Mutations in an antibody Fv against a Bacteroidota helix-turn-helix transcriptional regulator

Target sequence: MNDKAYTKWEEMSDKSLLDTIGDFIQSHRLTQNKTQNQVAKDAGISRSTLSLLERGEKVRIDSLIQVLRVLHLLYIMDVFKIQQEISPIEYAKIKKKQRKQASHPKSKNNKKTDVEW

Starting Fv: VH: DVQLQESGPSLVKPSQTLSLTCSVTGDSISIGFISWIRKFPGNRLEYMGYVTLLGVTGYNPSLKSRISITRDTSKNQYYLDLNSVTTEDTATYYCANTLRGYWGQGTLVTVSA VL: DIVLTQSPATLSVTPGNSVSLSCRASQSVGTALHWYQQKSHESPRLLIKAASTLDSGIPSRFSGSGSGTDFTLSINSVETEDFGMYFCQQDDGDLYTFGGGTKLEIK

Computed backbone of the complex, before any changes:
């Protein structure tokens, strides 16, 4: 983990962090040549909500999720996955099955939760 | 804290290119959307254009044949070029992040023979 | 282009009184209407964003209202530091535009 990068985020105010998120959303929207009206309509939120989001104002988190979906940015949800560790007992059971029949992937606990596009 | 400051010539001759620099200091990584705005004599404000974090530009259609907005991310500087100026381009020029309310102090540029 | 028409052009007021400034858009901008103050020899200062949201550090005597085409900036109990120019600005479309301004001056 990069200590310098981690320390930088922790030094920022909540407003600055919200501004960062807003800048990210706006930049991707403009890169995709979409208006606020188009994105808001497709996201099922008001245009004023999208405007406030891009300006670093407080919005509901589900509004952020819908905008990320419309802009095809849900890949950032990968950072929210909690990695499950296989207990020693479960690991032994998996290896025992693999010796008897090696036909399946080693783990399904890390299955994708994203919606297919 | 973020500070924006415009720099460049205060006098430009007609038909030349007006070139201005906006220097951003402070927490600059969070201020990637930079706009250029000018204020004419008589207090009319005109939005000239922008450049985003990803390098996408948008220009006022009335200026689109003459304007170029660029950036140098290594220097945290943003540039305005306005070609073929006339006396009607005399104005105070601002760089700004209008979404977050950060503005430079402005620089007066006079276009005169 | 979305034309923003501000009225009145000049508004004279005695400190302590309240005022309202009008901004009309030539077509609906939803709530994508923002208000700026500009005093002599200063840069514009953002007051209100998204029609009604007060920017950080702006006194609560300022408020904004409206949506669509009709917007109002209100100043309750005007103070001497409030005199200057007020501009509305829209960012609904790809081209941002400003209104012509209202000059707030001492009566």
């Amino acid at each position: 983990m990069n200590d310098k990068a981690y320390t930088k985020w922790e030094e920022m105010s909540d407003k600055s962090l919200l501004d960062t998120i807003g800048d990210f959303i706006q930049s991707h929207r403009l890169t995709q040549n979409k208006t606020q009206n188009q994105v808001a309509k497709d996201a099922g939120i008001s245009r004023s909500t999208l405007s406030l989001l891009e300006r670093g104002e407080k919005v509901r988190i589900d509004s952020l999720i819908q905008v990320l979906r419309v802009l095809h940015l849900l890949y950032i949800m990968d950072v929210f996955k909690i990695q499950q560790e296989i207990s020693p007992i479960e690991y032994a059971k998996i290896k025992k099955k693999q010796r008897k029949q090696a036909s399946h992937p080693k783990s399904k606990n890390n299955k994708k939760t994203d919606v297919e596009w | 804290d973020v500070q924006l400051q415009e720099s460049g010539p205060s006098l430009v001759k007609p038909s030349q290119t007006l070139s201005l620099t906006c220097s951003v200091t402070g927490d600059s990584i969070s201020i990637g959307f930079i706009s250029w705005i000018r204020k004419f004599p008589g207090n009319r404000l005109e939005y000239m254009g922008y450049v985003t974090l990803l390098g996408v530009t948008g220009y006022n259609p009335s200026l689109k044949s003459r304007i170029s907005i660029t950036r140098d991310t290594s220097k945290n500087q943003y540039y305005l070029d306005l070609n073929s100026v006339t006396t009607e381009d005399t104005a105070t020029y601002y760089c700004a992040n209008t979404l977050r309310g950060y503005w430079g102090q402005g620089t007066l540029v006079t276009v005169s023979a | 282009d979305i034309v923003l028409t501000q009225s009145p052009a000049t508004l004279s007021v005695t400190p302590g009184n309240s005022v309202s400034l009008s901004c009309r858009a030539s077509q609906s901008v939803g709530t994508a209407l923002h208000w700026y103050q500009q005093k002599s020899h200063e840069s514009p200062r953002l007051l209100i964003k998204a029609a009604s949201t007060l920017d950080s550090g702006i006194p609560s005597r300022f408020s904004g209202s409206g949506s669509g085409t009709d917007f109002t900036l209100s100043i309750n109990s005007v103070e001497t530091e409030d005199f200057g120019m007020y501009f509305c600005q829209q960012d609904d479309g790809d081209l941002y535009t400003f209104g012509g301004g209202t000059k707030l001056e001492i009566k």

Binder residues carry H: or L: for the heavy or light chain, and target residues have no prefix. Numbering is sequential along each chain and follows no antibody scheme.

The site on the regulator is mostly helical. At the start, CDR-H1 touches Gln26, CDR-H2 lies along Asp23, Ser27, His28, Leu30 and Thr31, and CDR-H3 reaches from Asp19 to Glu54 and Arg55. The light chain meets Arg47, Ser48, Leu52, Arg55 and Glu57.

All structures, and all judgments of stronger, weaker or unchanged binding, come from computation rather than measurement. Each variant is made from the template, meaning the best design so far.

Variant 1. H:Leu54Asn and L:Lys49Asn together lower predicted affinity. In the template, H:Leu54 rests against Ser27 and His28, while the framework residue L:Lys49 lies on Arg55 and forms a salt bridge with Glu57, although it also sits near the like-charged Lys15. The variant cannot be placed reliably on the target, so its contacts are unknown and neither mutation can be singled out. The starting Fv remains the template.

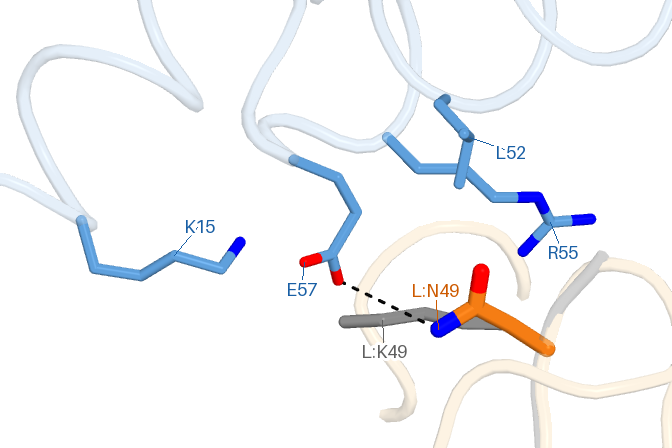
L:Lys49Asn beside Lys15, Leu52, Arg55 and Glu57, with the old side chain gray, the new one orange and target residues blue. The close-ups each come from a single predicted structure, whose polar contacts are dashed; a bond that most other predictions lack is treated as absent in the text.

Variant 2. With H:Leu53Ser in CDR-H2, predicted affinity is higher. Leucine packs against Asp23, whereas serine hydrogen-bonds to it, and a hydroxyl is probably a better neighbour for a carboxylate than a hydrocarbon is. Elsewhere, H:Ile29 gains contact with Met12 and H:Thr52 with Leu30, while H:Arg100 loses its salt bridge to Asp23 and L:Asp92 its packing against Arg47. This becomes the template.

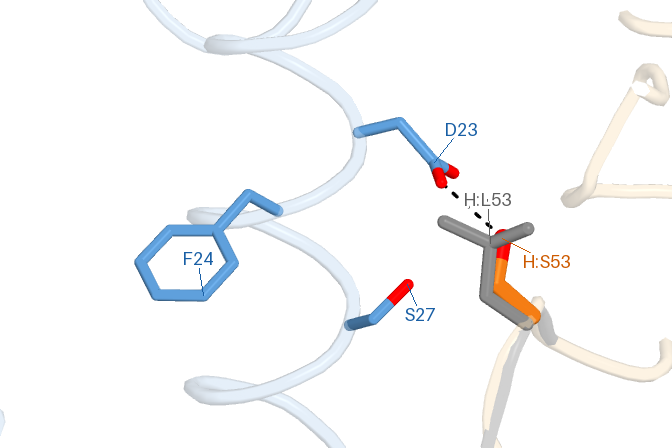
H:Leu53Ser with Asp23, Phe24 and Ser27.

Variant 3. H:Leu99Asn in CDR-H3 leaves predicted affinity about the same. The leucine lies against Gln26, Glu54 and Arg55. Asparagine keeps the Arg55 contact, gives up Glu54 and hydrogen-bonds to Gln26, so the polar bond may roughly repay the lost packing. The template keeps leucine.

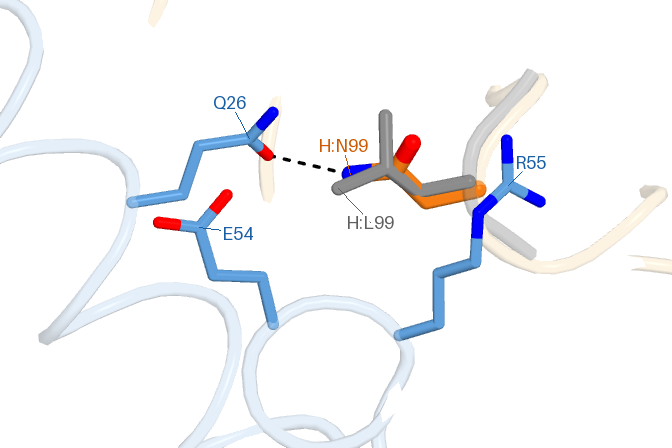
H:Leu99Asn among Gln26, Glu54 and Arg55.

Variant 4. The predicted effect of H:Phe33Leu in CDR-H1 is positive. The phenyl ring sits against Gln26, while leucine only grazes Asp23, Gln26 and Leu30. Packing of H:Leu99 against Gln26 and of L:Ala50 against Leu52 also disappears. These contacts do not explain the gain, but the mutation is carried forward.

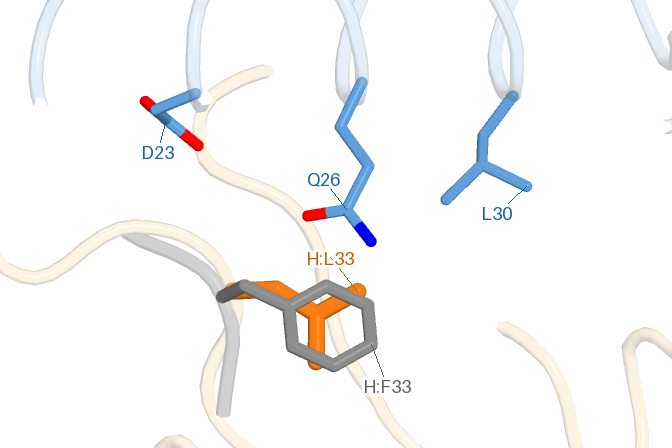
H:Phe33Leu near Asp23, Gln26 and Leu30.

Variant 5. H:Thr52Val, H:Ser53Thr and H:Leu54Phe change consecutive CDR-H2 residues, and predicted affinity is lower. H:Val52 still meets Leu30, and H:Phe54 still meets Ser27 and His28. H:Thr53, however, loses the hydrogen bond to Asp23 and merely brushes Ser27. That loss is a plausible cause, though the other mutations may contribute. None is kept.

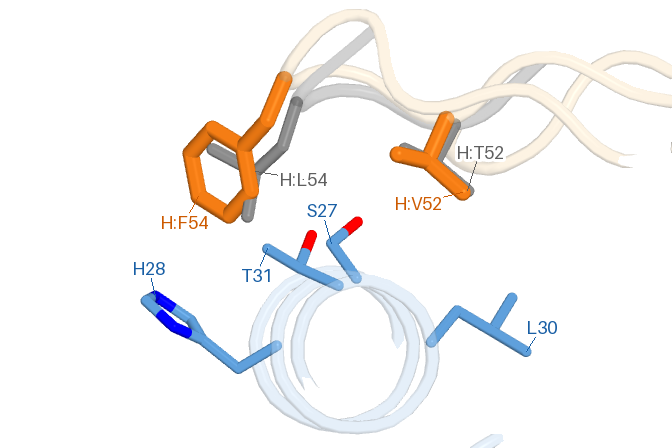
H:Leu54Phe and H:Thr52Val with Ser27, His28, Leu30 and Thr31.

Variant 6. Pairing L:Thr31Asp in CDR-L1 with L:Asp92Asn in CDR-L3 gives higher predicted affinity. Position L:31 trades a hydrogen bond to Ser48 for a salt bridge to Arg47. Position L:92 gives up its own bridge to Arg47 and only skims that residue and Asn37, and L:Lys49 stops packing against Glu57. The negative charge in effect moves between loops, perhaps to a better spot for meeting the arginine. Both mutations enter the template.

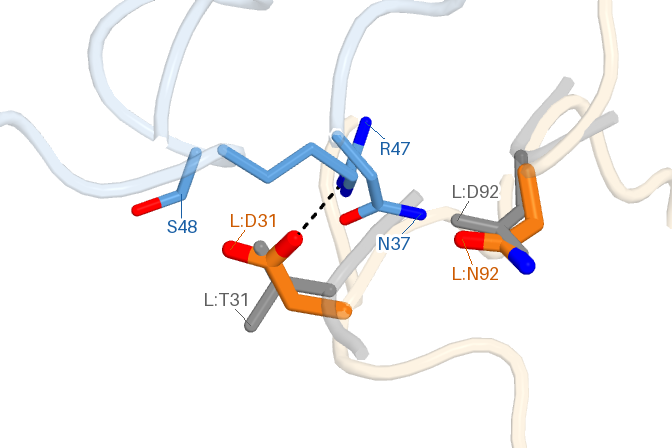
L:Asp92Asn and L:Thr31Asp around Asn37, Arg47 and Ser48.

Variant 7. L:Asp94Tyr in CDR-L3 has a negative predicted effect. In this template the aspartate forms a salt bridge with Arg29 and leans on Leu30. Tyrosine preserves the Leu30 contact but has no charge to offer Arg29, which likely accounts for the decline. Aspartate stays.

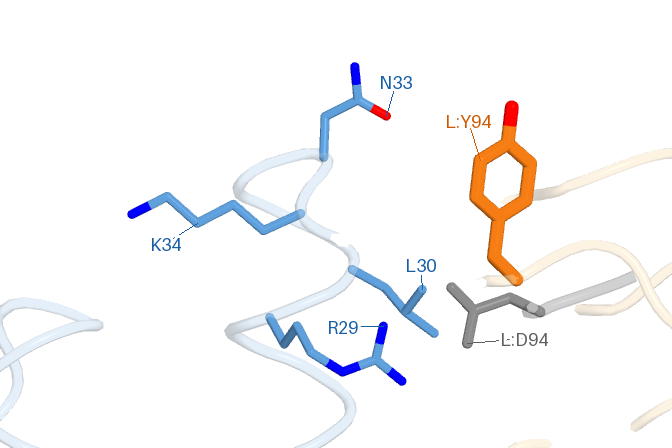
L:Asp94Tyr with Arg29, Leu30, Asn33 and Lys34.

Variant 8. With H:Tyr50Phe in CDR-H2 and H:Arg100Tyr and H:Tyr102Phe in CDR-H3, predicted affinity is much lower. H:Phe50 retains the contact with Leu30, and H:Phe102 loses a marginal one with Asp19. H:Tyr100, like the arginine, packs against Asp19 and Arg55 and hydrogen-bonds to the target backbone, but it cannot form the salt bridge to Asp19. The missing charge is a reasonable suspect, though it is not tested alone, and L:Asp94 also lets go of Arg29 and Leu30. The template is unchanged.

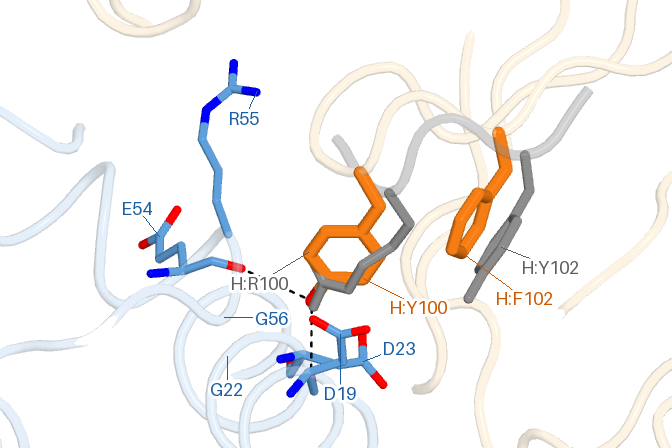
H:Arg100Tyr and H:Tyr102Phe beside Asp19, Gly22, Asp23, Glu54, Arg55 and Gly56.

Variant 9. H:Ser53Lys, H:Val56Thr and L:Gly30Glu have a positive predicted effect as a set. In CDR-H2, H:Lys53 replaces the hydrogen bond to Asp23 with a salt bridge, and H:Thr56 adds a hydrogen bond to Thr31 while packing there as valine does. In CDR-L1, where glycine has no lasting contact, L:Glu30 pairs with Arg47. H:Asp27 also gains a hydrogen bond to Ser16, while L:Asp94 leaves Arg29 and Leu30. Each new side chain complements its partner, so any of them may contribute, and all are carried forward.

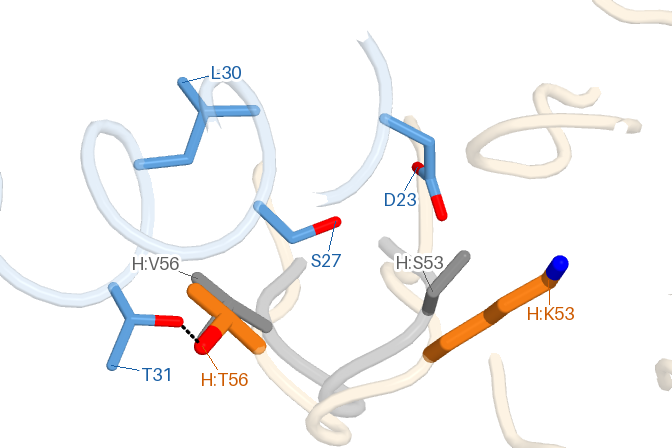
H:Val56Thr and H:Ser53Lys along Asp23, Ser27, Leu30 and Thr31.

Variant 10. Combining H:Leu33Tyr with L:Asp94Thr makes predicted affinity far lower. Tyrosine contacts Gln26, as leucine does in this template, and position L:94 loses a faint contact with Thr35. The binder shifts on the target: the H:Gly32 backbone bonds to Asp23, H:Lys53 loses its salt bridge there, H:Ser30 leaves Ser16 and H:Thr52 leaves Leu30. A ring at H:33 may fit poorly, in line with variant 4, but the mutations are not separated here. Both are dropped.

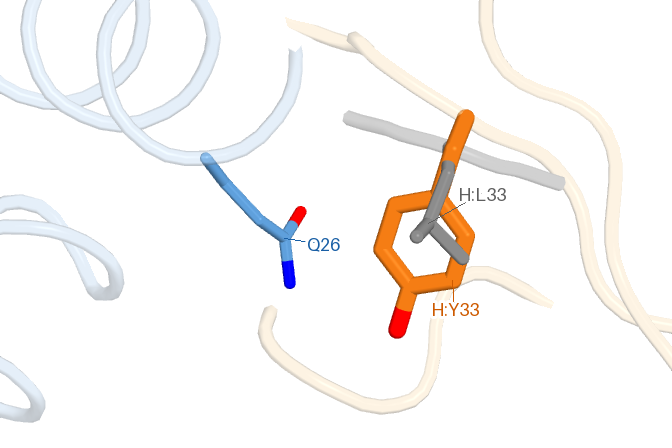
H:Leu33Tyr at Gln26, with the old binder laid onto the new pose.

Variant 11. For H:Leu99Lys, predicted affinity is lower. Lysine keeps the packing and backbone hydrogen bond to Arg55 and exchanges contact with Glu54 for Gln26, but it brings a positive charge close to Arg55. H:Arg100 stops packing against Arg55 and H:Lys53 loses its bridge to Asp23, although L:Asp94 regains Arg29 and Leu30. Repulsion is a likely reason, since neutral asparagine is tolerated in variant 3. Leucine stays.

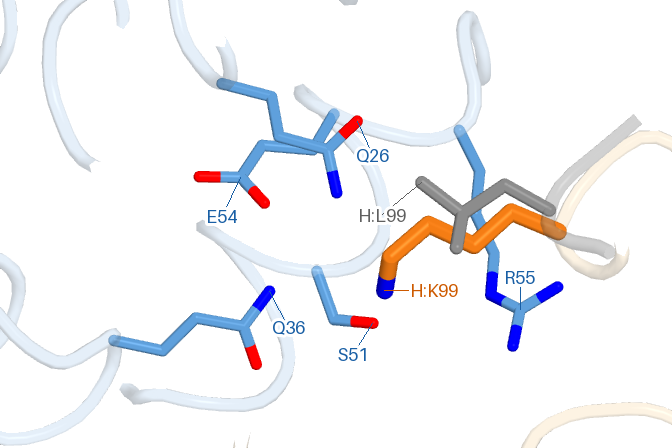
H:Leu99Lys with Gln26, Gln36, Ser51, Glu54 and Arg55.

Variant 12. The joint predicted effect of H:Ser30Thr in CDR-H1 and L:Asn92Tyr is roughly neutral. Threonine sits against Ser16 as serine does. Tyrosine turns glancing contacts into a hydrogen bond with Asn37 and packing against Arg47. Meanwhile H:Asp27 loses its bond to Ser16 and H:Ile29 its contact with Met12, so gains and losses may cancel. Neither mutation is adopted.

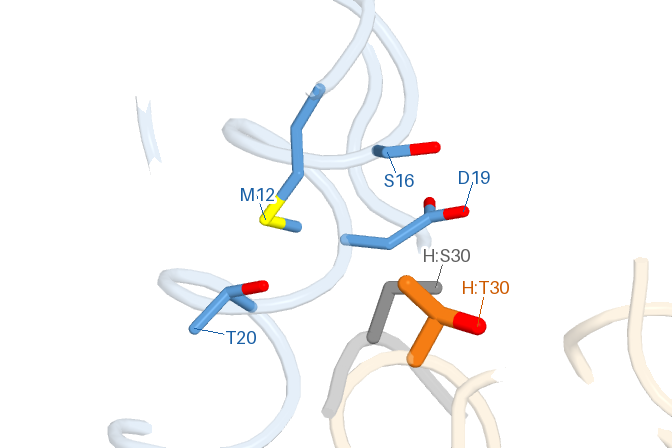
H:Ser30Thr near Met12, Ser16, Asp19 and Thr20.

Variant 13. H:Leu54Val lowers predicted affinity. Leucine reaches Ser27 and His28, whereas the shorter valine only brushes Thr31, and nearby H:Thr52 comes away from Leu30. Hydrophobic character alone seems insufficient here, and leucine's length and shape probably matter. The template stands.

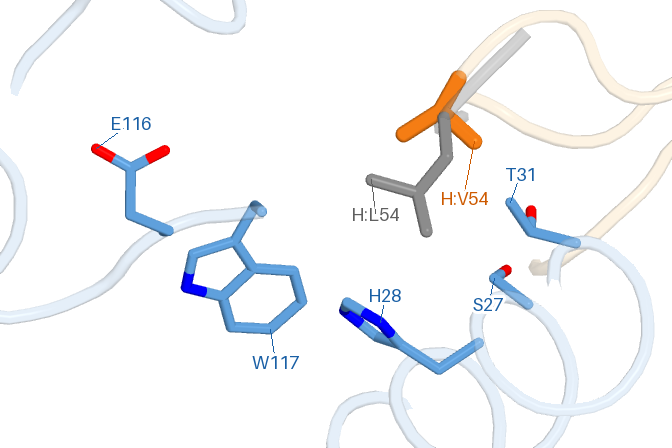
H:Leu54Val with Ser27, His28, Thr31, Glu116 and Trp117.

Variant 14. H:Ile31Leu and H:Leu33Ser in CDR-H1, together with L:Asp31Glu, have a strongly negative predicted effect. Position H:31 goes from no stable contact to a slight one with Asp23, and the small H:Ser33 scarcely reaches Asp23 or Gln26. L:Glu31 keeps the salt bridge to Arg47 but lacks the hydrogen bond that aspartate makes to Ser48 in this template. H:Asp27 also loses Ser16. The cost may be spread over several of these changes, and the variant is discarded.

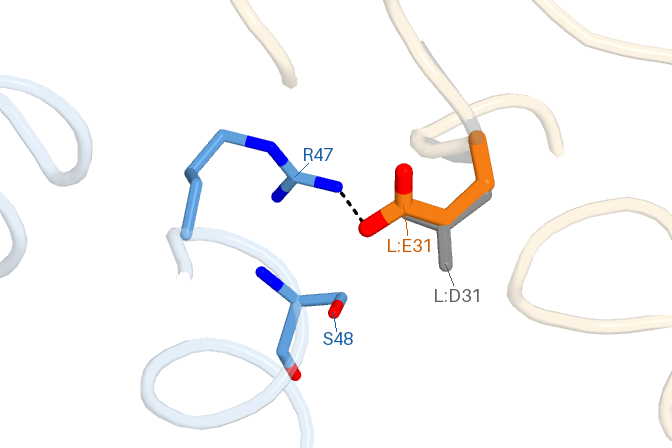
L:Asp31Glu beside Arg47 and Ser48.

Variant 15. With H:Asp27Asn in CDR-H1, H:Thr98Asp in CDR-H3 and L:Asp94Glu, predicted affinity is much lower. H:Asn27 loses the hydrogen bond to Ser16 and just grazes Met12. Positions H:98 and L:94 lose their slight contacts with Arg55 and Thr35, respectively. H:Ser30, H:Leu33 and H:Thr52 lose packing as well, which suggests a wider disturbance that new bonds from H:Gly32 and H:Arg100 to Asp23 do not offset. Nothing is carried forward.

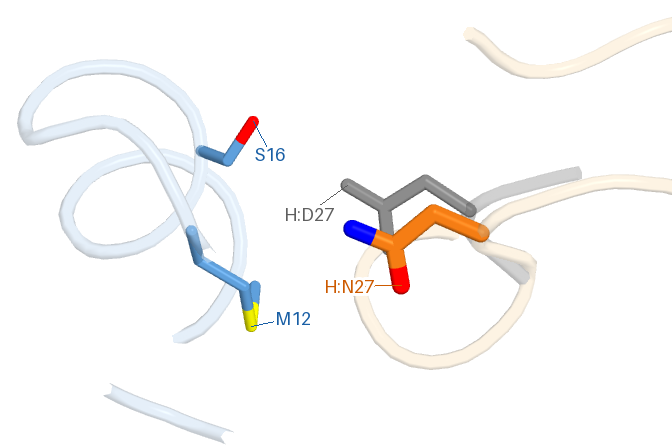
H:Asp27Asn with Met12 and Ser16.

Variant 16. H:Leu33Ser plus H:Leu99Asn has a large negative predicted effect. Serine hardly meets Gln26, and asparagine still lies against Arg55 but loses the backbone hydrogen bond to it and the contact with Glu54. CDR-H1 releases Ser16, and H:Arg100 takes over from H:Lys53 at Asp23. Because H:Leu99Asn alone is neutral in variant 3, suspicion falls on the serine, though that comparison involves an earlier template. Both leucines stay.

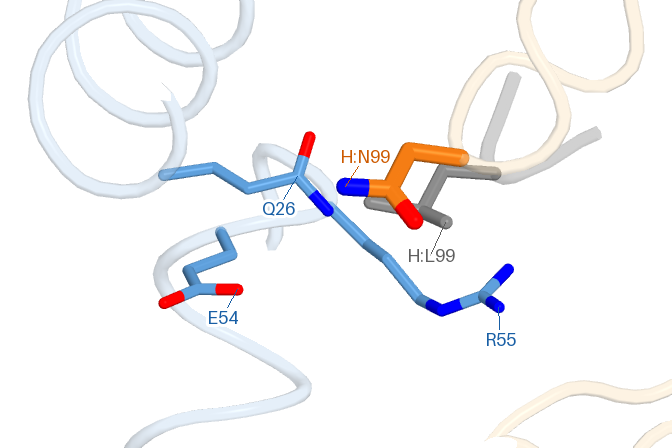
H:Leu99Asn next to Gln26, Glu54 and Arg55.

Variant 17. H:Leu33Ile gives far lower predicted affinity. Isoleucine keeps the Gln26 contact and adds Leu30, and L:Asn92 gains a hydrogen bond to Asn37, but H:Lys53 loses its salt bridge to Asp23. Branching nearer the backbone may unsettle the neighbouring loop, although the contacts do not readily explain so large a drop. The template keeps leucine.

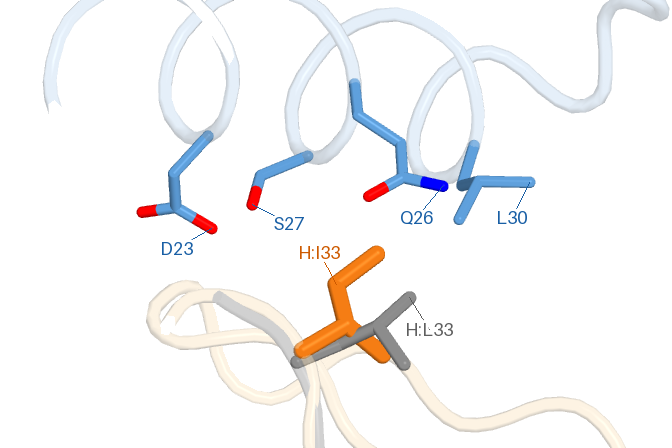
H:Leu33Ile among Asp23, Gln26, Ser27 and Leu30.

Variant 18. H:Ile29Met, H:Ser30Thr and L:Asn92Tyr leave predicted affinity essentially unchanged. In CDR-H1, isoleucine touches Lys8, Trp9 and Met12, while methionine keeps only Trp9, and H:Asp27 loses its bond to Ser16. In return, H:Thr30 contacts Asp19 as well as Ser16, and L:Tyr92 hydrogen-bonds to Asn37 and lies against both Asn37 and Arg47. The exchange appears even, and the template is retained.

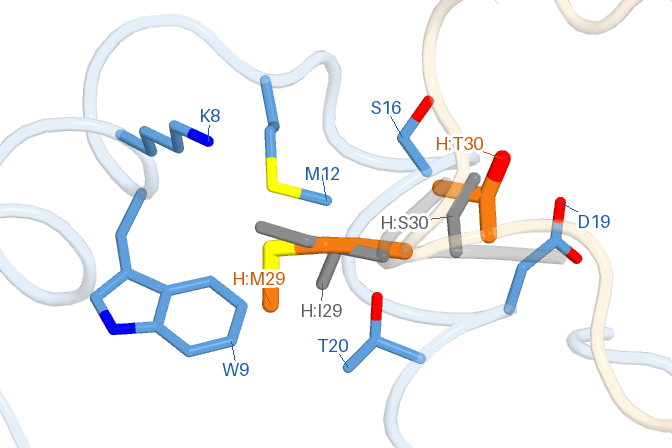
H:Ile29Met and H:Ser30Thr with Lys8, Trp9, Met12, Ser16, Asp19 and Thr20.

The best design overall is variant 9, which has a confidently modelled interface and far higher predicted affinity than the starting Fv. It carries H:Phe33Leu, H:Leu53Lys (by way of serine), H:Val56Thr, L:Gly30Glu, L:Thr31Asp and L:Asp92Asn.

Final Fv: VH: DVQLQESGPSLVKPSQTLSLTCSVTGDSISIGLISWIRKFPGNRLEYMGYVTKLGTTGYNPSLKSRISITRDTSKNQYYLDLNSVTTEDTATYYCANTLRGYWGQGTLVTVSA VL: DIVLTQSPATLSVTPGNSVSLSCRASQSVEDALHWYQQKSHESPRLLIKAASTLDSGIPSRFSGSGSGTDFTLSINSVETEDFGMYFCQQDNGDLYTFGGGTKLEIK

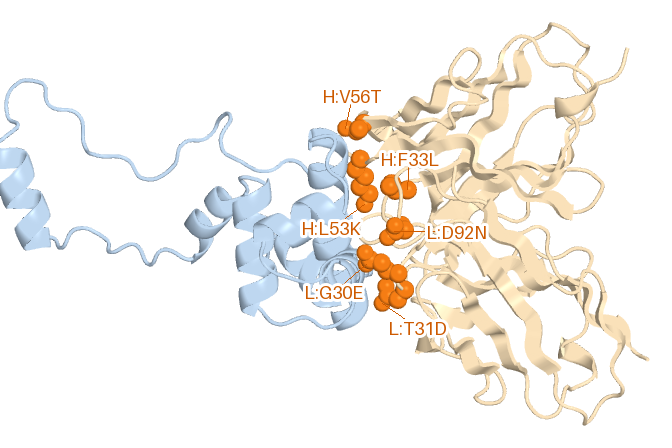
The whole final complex, with the target pale blue, the binder pale orange and the side chains that differ from the start as orange spheres.

Against this target, the predictions favor matching each charged patch with its opposite. H:Arg100 and H:Lys53 face Asp19 and Asp23, and even a neutral hydrogen-bonding serine at H:53 is preferred to leucine. Acidic L:Glu30 and L:Asp31 face Arg47, L:Asp91 and L:His34 hold Arg55, and L:Lys49 pairs with Glu57. Hydrogen bonds from H:Asp27 to Ser16 and from H:Thr56 to Thr31 add to the polar network. Most of these residues are tested only in groups, or not at all, so the pattern is better supported than any one pairing.

For packing, the predictions favor leucine at H:33 against Gln26 and at H:54 against Ser27 and His28, along with an uncharged residue at H:99 beside Arg55. H:Tyr50 and H:Thr52 cover Leu30, and H:Ile29 covers Lys8, Trp9 and Met12. Single mutations argue against phenylalanine or isoleucine at H:33, valine at H:54, lysine at H:99 and tyrosine at L:94. Combined mutations also cast doubt on serine or tyrosine at H:33 and on removing the charge at H:100. Extra contacts need not raise predicted affinity, so the side chain to prefer is one that suits its own partner while leaving the neighbouring interactions in place.